Engineer: The target is the META domain-containing protein from Wielerella bovis: MKFLPLLCAALLCACTTSIPNQQNTIVNQQNAPSLPLAGKWQLAAFTGFSTQQIQQAQAYMDLSKMPDAHANMGCNQLIFQAKIIDATQIQFDNIASTLMACDEEMKLEQTFSQASHQGAWTYSLQNNRLILRHEMGVEMQFTP

The starting minibinder is: QPNPEPYLFRPFEDENGEAKAEIIKADGETVLILDEDELREFFREYGMEDKLEVFLEQMRAVLQ

In silico complex, binder last:
Amino acid sequence: MKFLPLLCAALLCACTTSIPNQQNTIVNQQNAPSLPLAGKWQLAAFTGFSTQQIQQAQAYMDLSKMPDAHANMGCNQLIFQAKIIDATQIQFDNIASTLMACDEEMKLEQTFSQASHQGAWTYSLQNNRLILRHEMGVEMQFTP
Amino acid sequence: QPNPEPYLFRPFEDENGEAKAEIIKADGETVLILDEDELREFFREYGMEDKLEVFLEQMRAVLQ
């Protein structure tokens, strides 16, 4: 004993379902390598080369459209892939060249290509300069 | 000396540890993969024998 008889009023509360703003964003894991390295870089220093050699070469490396990259270091046009490996390392792969044979003017590209074939470079951005160092003891410095 | 201007030269080390040269058209299509003897013949056929030793040096440098 006893009782509660009671009416269930069906409560149709229209809850406004505030759907949280779930934009279905496609996860894009292929973000372009970021702006700190993007750009056309002029060579300003290179281990083993004098200031005069560097000025005569008018060397540049264009990283504006990574991973696609190109350079000219005084002789051939170089075309390659530039890939940021981590926060400190960049790798230059698949270096192809035009078929010019220069004497002293080829030594910059030969040094760059040989070091790049043996491994990644350590990069830093300091004082408006891109600095690339290789474990072979080679350093390159670039300005915008 | 005529430069076969639409072609690019890419030296590489193959899976067996041997030096090779990839000859590539400007559009990125590989047309040849050459060993040293074949590179000598390619340069001879194109009248580029005066350049040969420079490119052989680059090819061998991939093995370092």

Analyst: Nothing here has been made or tested; all structures and binding effects are predictions.

Engineer: Do Leu8→Pro and Gln58→Glu make this binder stickier?

Analyst: No, it is predicted to be far less sticky. Binder Leu8, in the first strand, rests against target Thr98, while Gln58, in the second helix, only grazes the target. The variant has no reliable placement. Proline may disrupt the strand, though the pairing leaves that unproven.

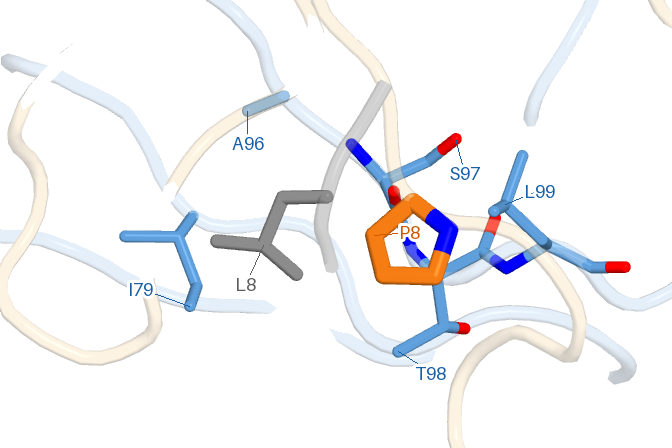
Leu8→Pro overlaid on the earlier pose near target Ala96 to Leu99, with the old side chain gray, the new one orange and target residues blue. Each close-up shows one of several predicted models, with close polar atoms joined by dashes; only those that persist from model to model count as bonds in the text.

Engineer: Would you keep Phe55→Arg or drop it?

Analyst: Drop it; predicted binding suffers badly. Binder Phe55, in the second helix, lies against target Leu99 and Met100. Arginine still touches Leu99 and hydrogen-bonds to target Ser97 and the backbone of Thr98 and Met100, but binder Lys51 loses its bond to the Leu99 backbone. New polar bonds apparently cannot replace a ring covering greasy side chains.

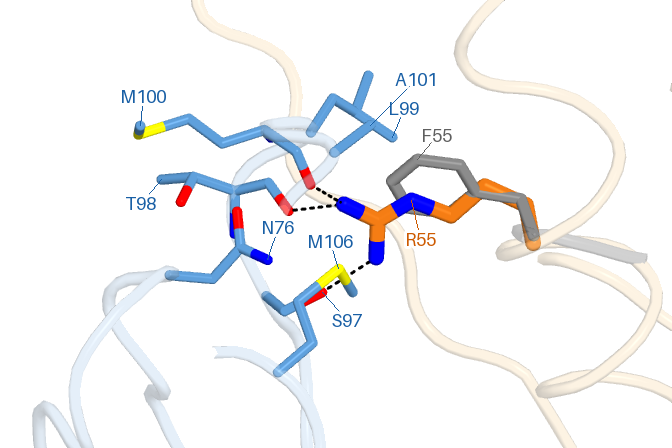
Phe55→Arg with target Ser97 to Ala101 and Met106.

Engineer: How does Phe55→Glu alter the interaction?

Analyst: The predicted interaction is greatly diminished, and no dependable pose emerges. With both charges faring poorly, the likely problem is putting a charged group where the ring meets target Leu99 and Met100.

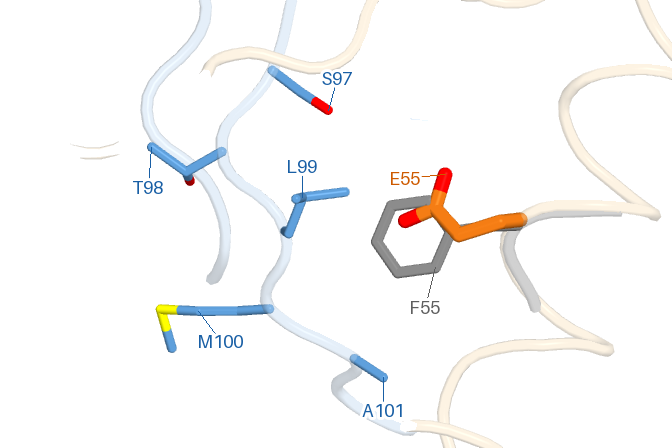
Phe55→Glu overlaid on the earlier pose, with target Ser97 to Ala101.

Engineer: What consequence do Arg10→Gln and Lys51→Met have?

Analyst: Computed binding becomes much weaker. In the binder's strand, Arg10 lies along target Asn94, Ile95 and Ala96; glutamine misses Ile95. In its second helix, Met51 keeps lysine's contact with target Ala101 but cannot make its hydrogen bond to the Leu99 backbone. Each mutation also removes a positive charge, and either could be responsible.

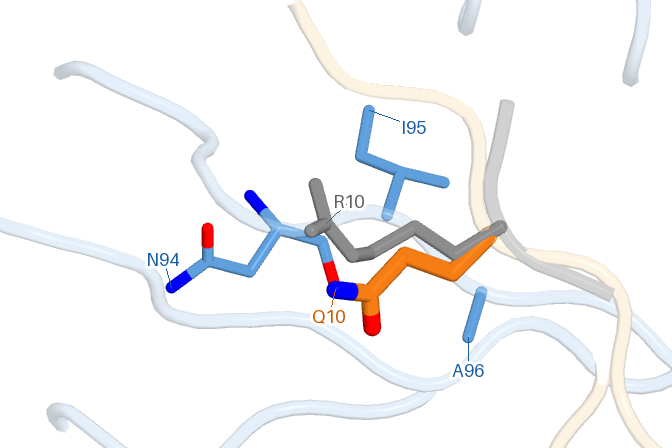
Arg10→Gln with target Asn94, Ile95 and Ala96.

Engineer: How does Leu8→Tyr with Gln64→Lys fare against the template, our best design so far?

Analyst: It is predicted to fare far worse. Binder Tyr8 reaches beyond target Thr98 to Gln77, Ile79, Ala96 and Ser97, but the pose shifts. Binder Phe55 leaves target Met100, and binder Lys51 loses its backbone bond. Binder position 64 only skims the target either way, so I suspect the ring's bulk.

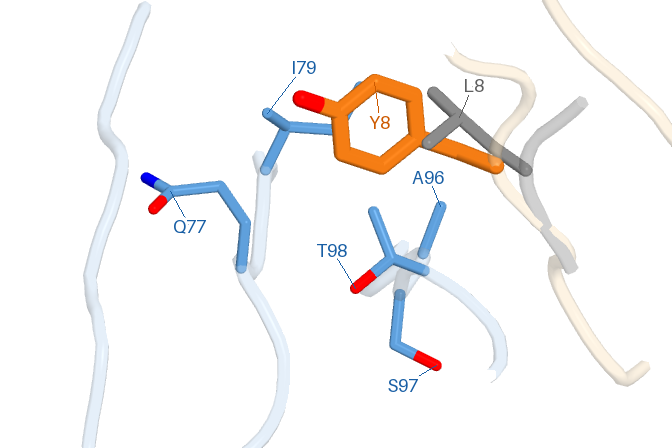
Leu8→Tyr with target Gln77, Ile79 and Ala96 to Thr98.

Engineer: Do Glu13→Tyr and Lys51→Leu make it stickier?

Analyst: No, much less sticky in the prediction. Binder position 13 makes no lasting contact with either side chain. Binder Leu51 cannot hydrogen-bond to target Leu99 and hardly reaches Ala101, and contacts gained farther along the helix evidently do not compensate. Position 51 is the likelier cause, but it is not isolated.

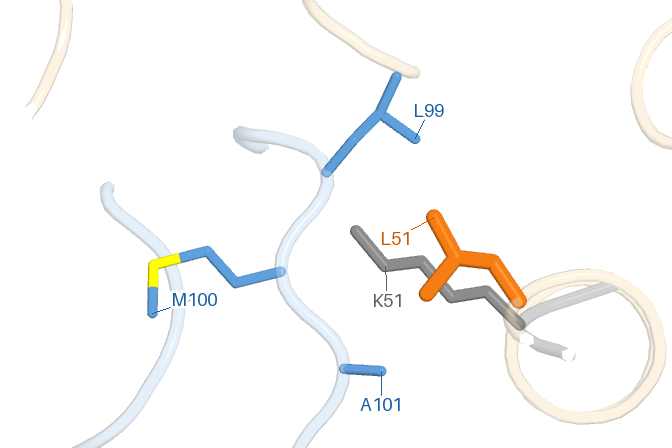
Lys51→Leu with target Leu99, Met100 and Ala101.

Engineer: Would you keep Gln58→Glu with Ala61→Ser?

Analyst: Keep it; predicted binding improves, and this becomes the template. Neither position in the binder's second helix was doing much at the interface. Now Glu58 hydrogen-bonds to target Ser113, while Ser61 touches target Gln114 and bonds to His117 and, through its backbone, Gln118. Binder Leu63 adds another backbone bond to Gln118. Polar groups seem to suit this polar target helix, though the credit belongs to the pair.

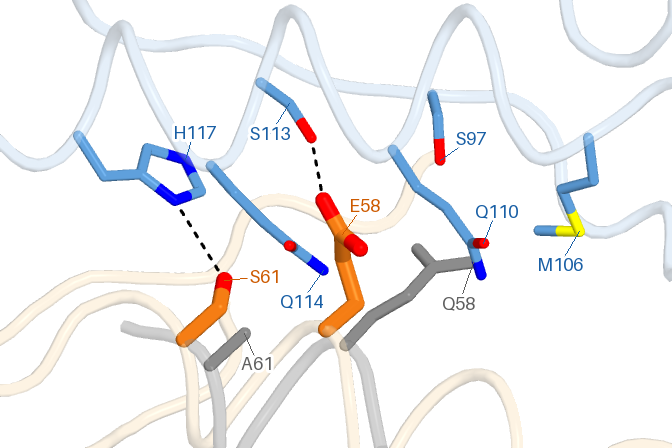
Gln58→Glu and Ala61→Ser with target Gln110, Ser113, Gln114 and His117.

Engineer: How does Val62→Asn alter the interaction?

Analyst: It is sharply diminished in the prediction, with no trustworthy pose. Binder Val62, late in the second helix, leans on target His117. That spot probably needs a nonpolar surface despite its polar neighbors, and asparagine is also a poor helix former.

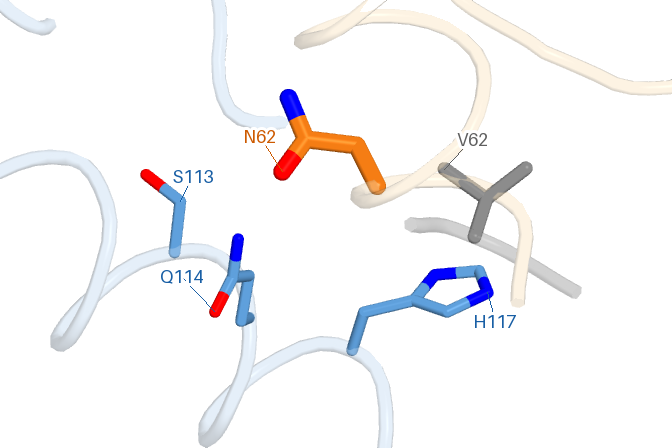
Val62→Asn with target Ser113, Gln114 and His117.

Engineer: What do Phe9→Tyr and Val62→Ala do to binding?

Analyst: Predicted binding becomes far weaker. Binder Tyr9 preserves the strand's backbone bond to target Ser97 and its contact with Leu99, and binder Ala62 still touches target His117. Yet binder Glu58 and Ser61 lose their hydrogen bonds to the target helix. The smaller alanine may seat that end poorly, although tyrosine could contribute.

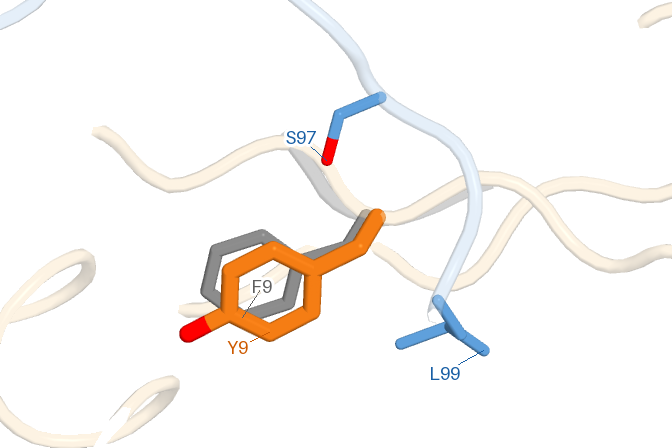
Phe9→Tyr with target Ser97 and Leu99.

Engineer: How does Glu58→Asp compare with the template?

Analyst: It is predicted to fare about equally, so glutamate stays. The shorter acid hydrogen-bonds to target His117 instead of Ser113, while binder Ser61 gives up its own bond to His117. The position seems able to switch partners.

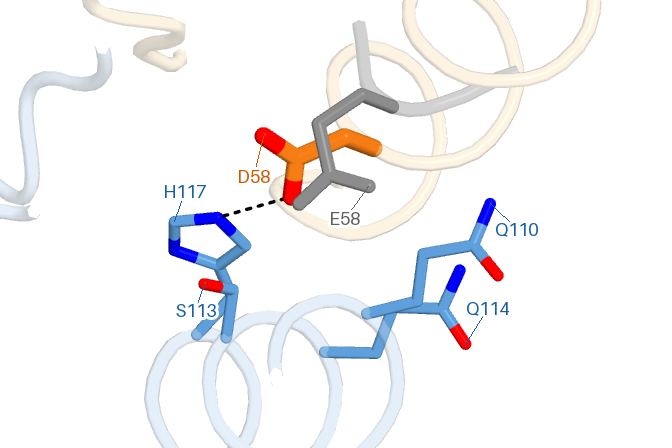
Glu58→Asp with target Gln110, Ser113, Gln114 and His117.

Engineer: Do Arg10→Met and Lys51→Met make it stickier?

Analyst: No, the modelled binder is far less sticky. The methionines preserve contact with target Asn94, Ala96 and Ala101, but binder Arg10's hydrogen bond to Asn94 and Lys51's to target Leu99 both disappear. Nonpolar contact alone seems insufficient at one or both positions.

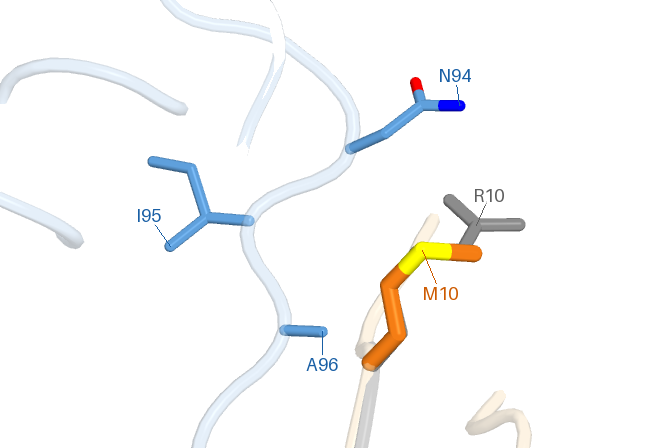
Arg10→Met with target Asn94, Ile95 and Ala96.

Engineer: Keep or drop Pro6→Asn with Ala26→Pro?

Analyst: Keep it; computed binding improves, giving a new template. Both positions lie in binder loops without sustained target contact, before or after. Binder Leu8 gains a contact with target Ala96, but that hardly explains the result. Altered loop flexibility is one possibility.

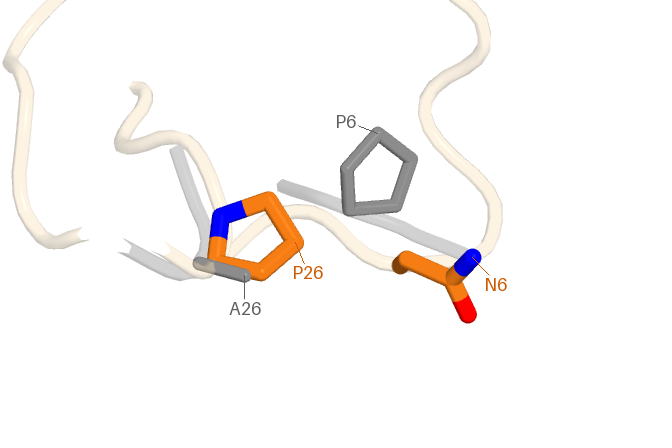
Pro6→Asn and Ala26→Pro, with no target residue near enough to draw.

Engineer: How do Phe43→Arg and Phe55→Tyr alter the interaction?

Analyst: The predicted interaction is greatly diminished. Binder Phe43, in the first helix, brushes target Leu99, and Phe55 covers Leu99, Met100 and Met106 in this template. Neither replacement holds a contact. Binder Met48 and Lys51 also let go of Leu99, and binder Glu58 loses its bond to target Ser113. Added polarity probably spoils the hydrophobic cluster, but I cannot blame tyrosine alone.

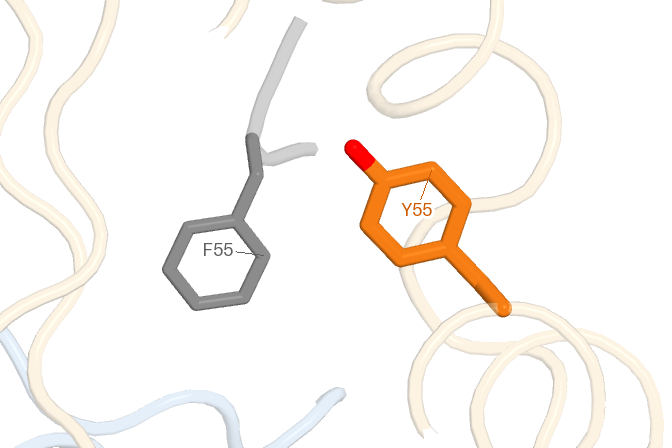
Phe55→Tyr, with the old binder overlaid on the new pose and no target residue near enough to draw.

Engineer: What consequence does Lys51→Gln have?

Analyst: Essentially none; predicted binding is unchanged, and lysine stays. Binder Gln51 touches target Ala101 but lacks the bond to the Leu99 backbone. Neither that bond nor the charge appears essential, then. The earlier methionine and leucine variants may have suffered from lost polarity or from their accompanying mutations.

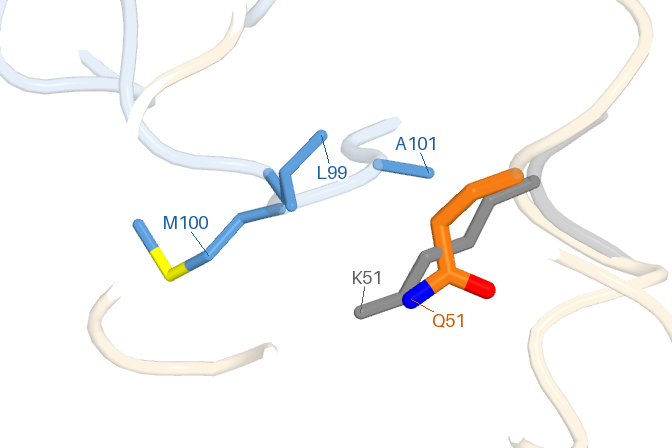
Lys51→Gln with target Leu99, Met100 and Ala101.

Engineer: How does Glu58→Thr fare?

Analyst: It is predicted to fare worse than the template. Threonine loses the bond to target Ser113 and merely grazes Gln110. Binder Ser61 and Leu63 lose their backbone bonds to target Gln118, though binder Gln64 gains one. A short, uncharged side chain seems to anchor this helix less well.

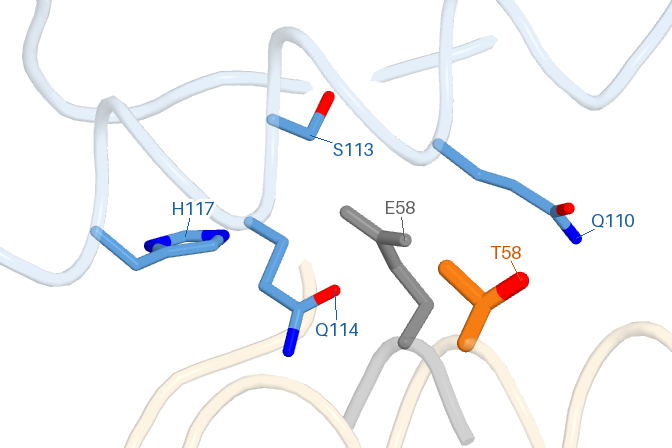
Glu58→Thr with target Gln110, Ser113, Gln114 and His117.

Engineer: Does Leu34→Asn make the binder stickier?

Analyst: Yes, it is predicted to be stickier, and it becomes the template. This binder loop position has no stable target contact either way, so the effect is presumably indirect. Binder Pro4 now makes a backbone-to-backbone bond with target Leu99 and nestles against Leu99 and Met100. Meanwhile, binder Lys51 loses its bond to Leu99, and binder Glu58 trades target Ser113 for Gln114.

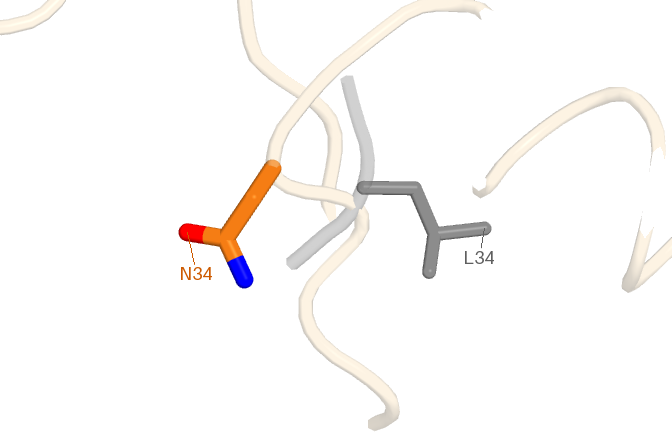
Leu34→Asn, with no target residue near enough to draw.

Engineer: Would you keep Leu8→Val with Pro11→Ser?

Analyst: Drop it; predicted binding suffers heavily. Binder Leu8 fits against target Ile79 and Thr98 in this template, whereas the shorter valine only skims Ala96 and Ser97. Binder position 11, in the same strand, remains at the fringe of target Ile95 and His117. Lost reach is plausible, though removing proline could also alter the backbone.

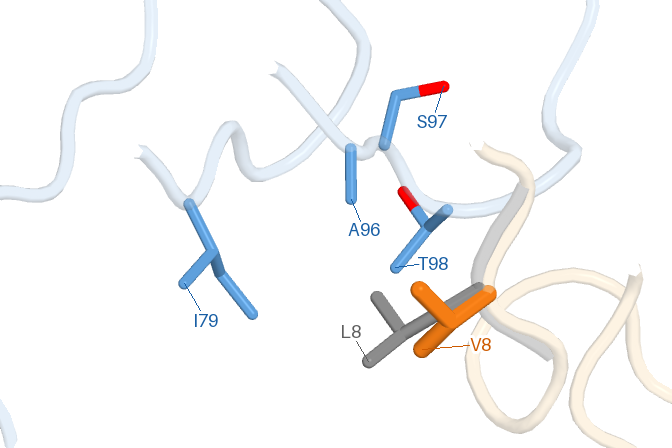
Leu8→Val with target Ile79 and Ala96 to Thr98.

Engineer: How do Phe9→Trp and Glu58→Leu alter the interaction?

Analyst: The modelled interaction is diminished. Binder Trp9 retains the backbone pairing with target Ser97 and the Leu99 contact, and adds a hydrogen bond to Ser97. Binder Leu58 swaps the bond to target Gln114 for contact with Gln110, and binder Leu8 and Lys51 lose some packing. Either the larger ring or the lost polar anchor could explain it.

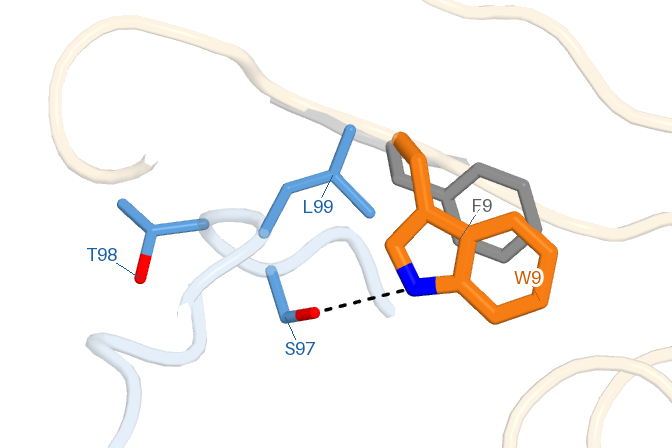
Phe9→Trp with target Ser97, Thr98 and Leu99.

Engineer: What consequence does Glu58→Lys have?

Analyst: Virtually none for predicted binding, so the template stands. Binder Lys58 forms a salt bridge with target Glu109 in place of the bond to Gln114, while binder Ser61 loses its backbone bond to target Gln118. Either charge seems acceptable if it finds a partner.

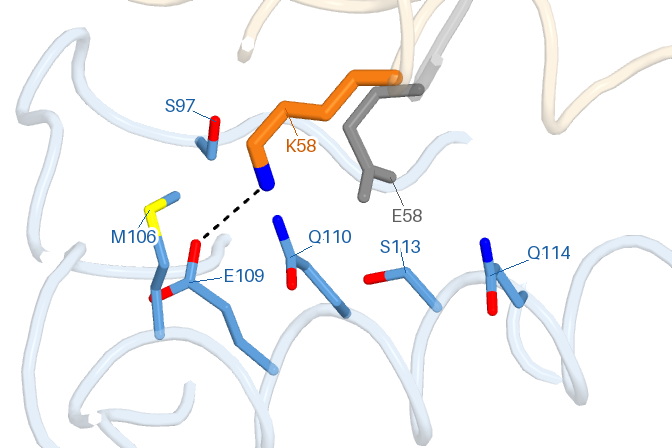
Glu58→Lys with target Glu109, Gln110, Ser113 and Gln114.

Engineer: Which design comes out best overall?

Analyst: The one carrying Pro6→Asn, Ala26→Pro, Leu34→Asn, Gln58→Glu and Ala61→Ser. It is predicted to bind far better than the start, with a confidently modelled interface. Its sequence is: QPNPENYLFRPFEDENGEAKAEIIKPDGETVLINDEDELREFFREYGMEDKLEVFLEEMRSVLQ

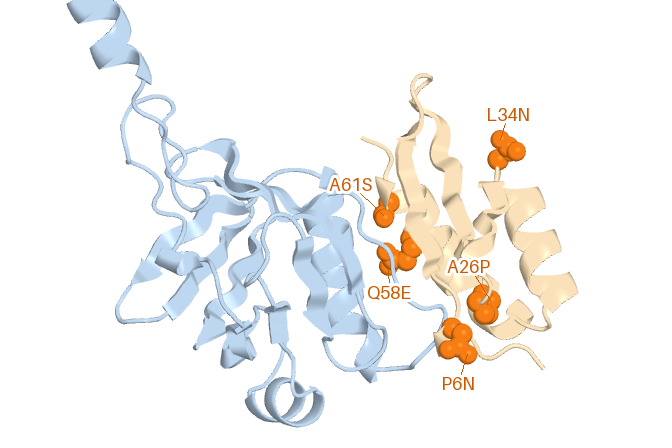
The whole final complex, with the target pale blue, the binder pale orange and side chains that differ from the start as orange spheres.

Engineer: What does this target want from a binder?

Analyst: The predictions favor a hydrophobic cradle for target Leu99 and Met100, with binder Phe55 covering both and Pro4, Phe9, Phe43 and Met48 gathered around Leu99. Backbone bonds from binder Pro4 to target Leu99 and from binder Phe9 to target Ser97 hold this loop. Binder Leu8, Arg10 and a long polar residue at 51 are worth retaining alongside it, though most of that evidence comes from paired mutations.

Against the target helix, they favor a charged binder residue at 58 that reaches a polar partner, serine at 61 as paired with Glu58, and nonpolar Val62 against target His117. Binder loops away from the interface can help too.

They argue against charge at binder position 55, asparagine at 62 and threonine at 58, and more tentatively against proline, valine or tyrosine at 8 and greasy side chains at 51 or 58. Extra hydrogen bonds are not expected to make up for disturbing the hydrophobic grip on target Leu99 and Met100.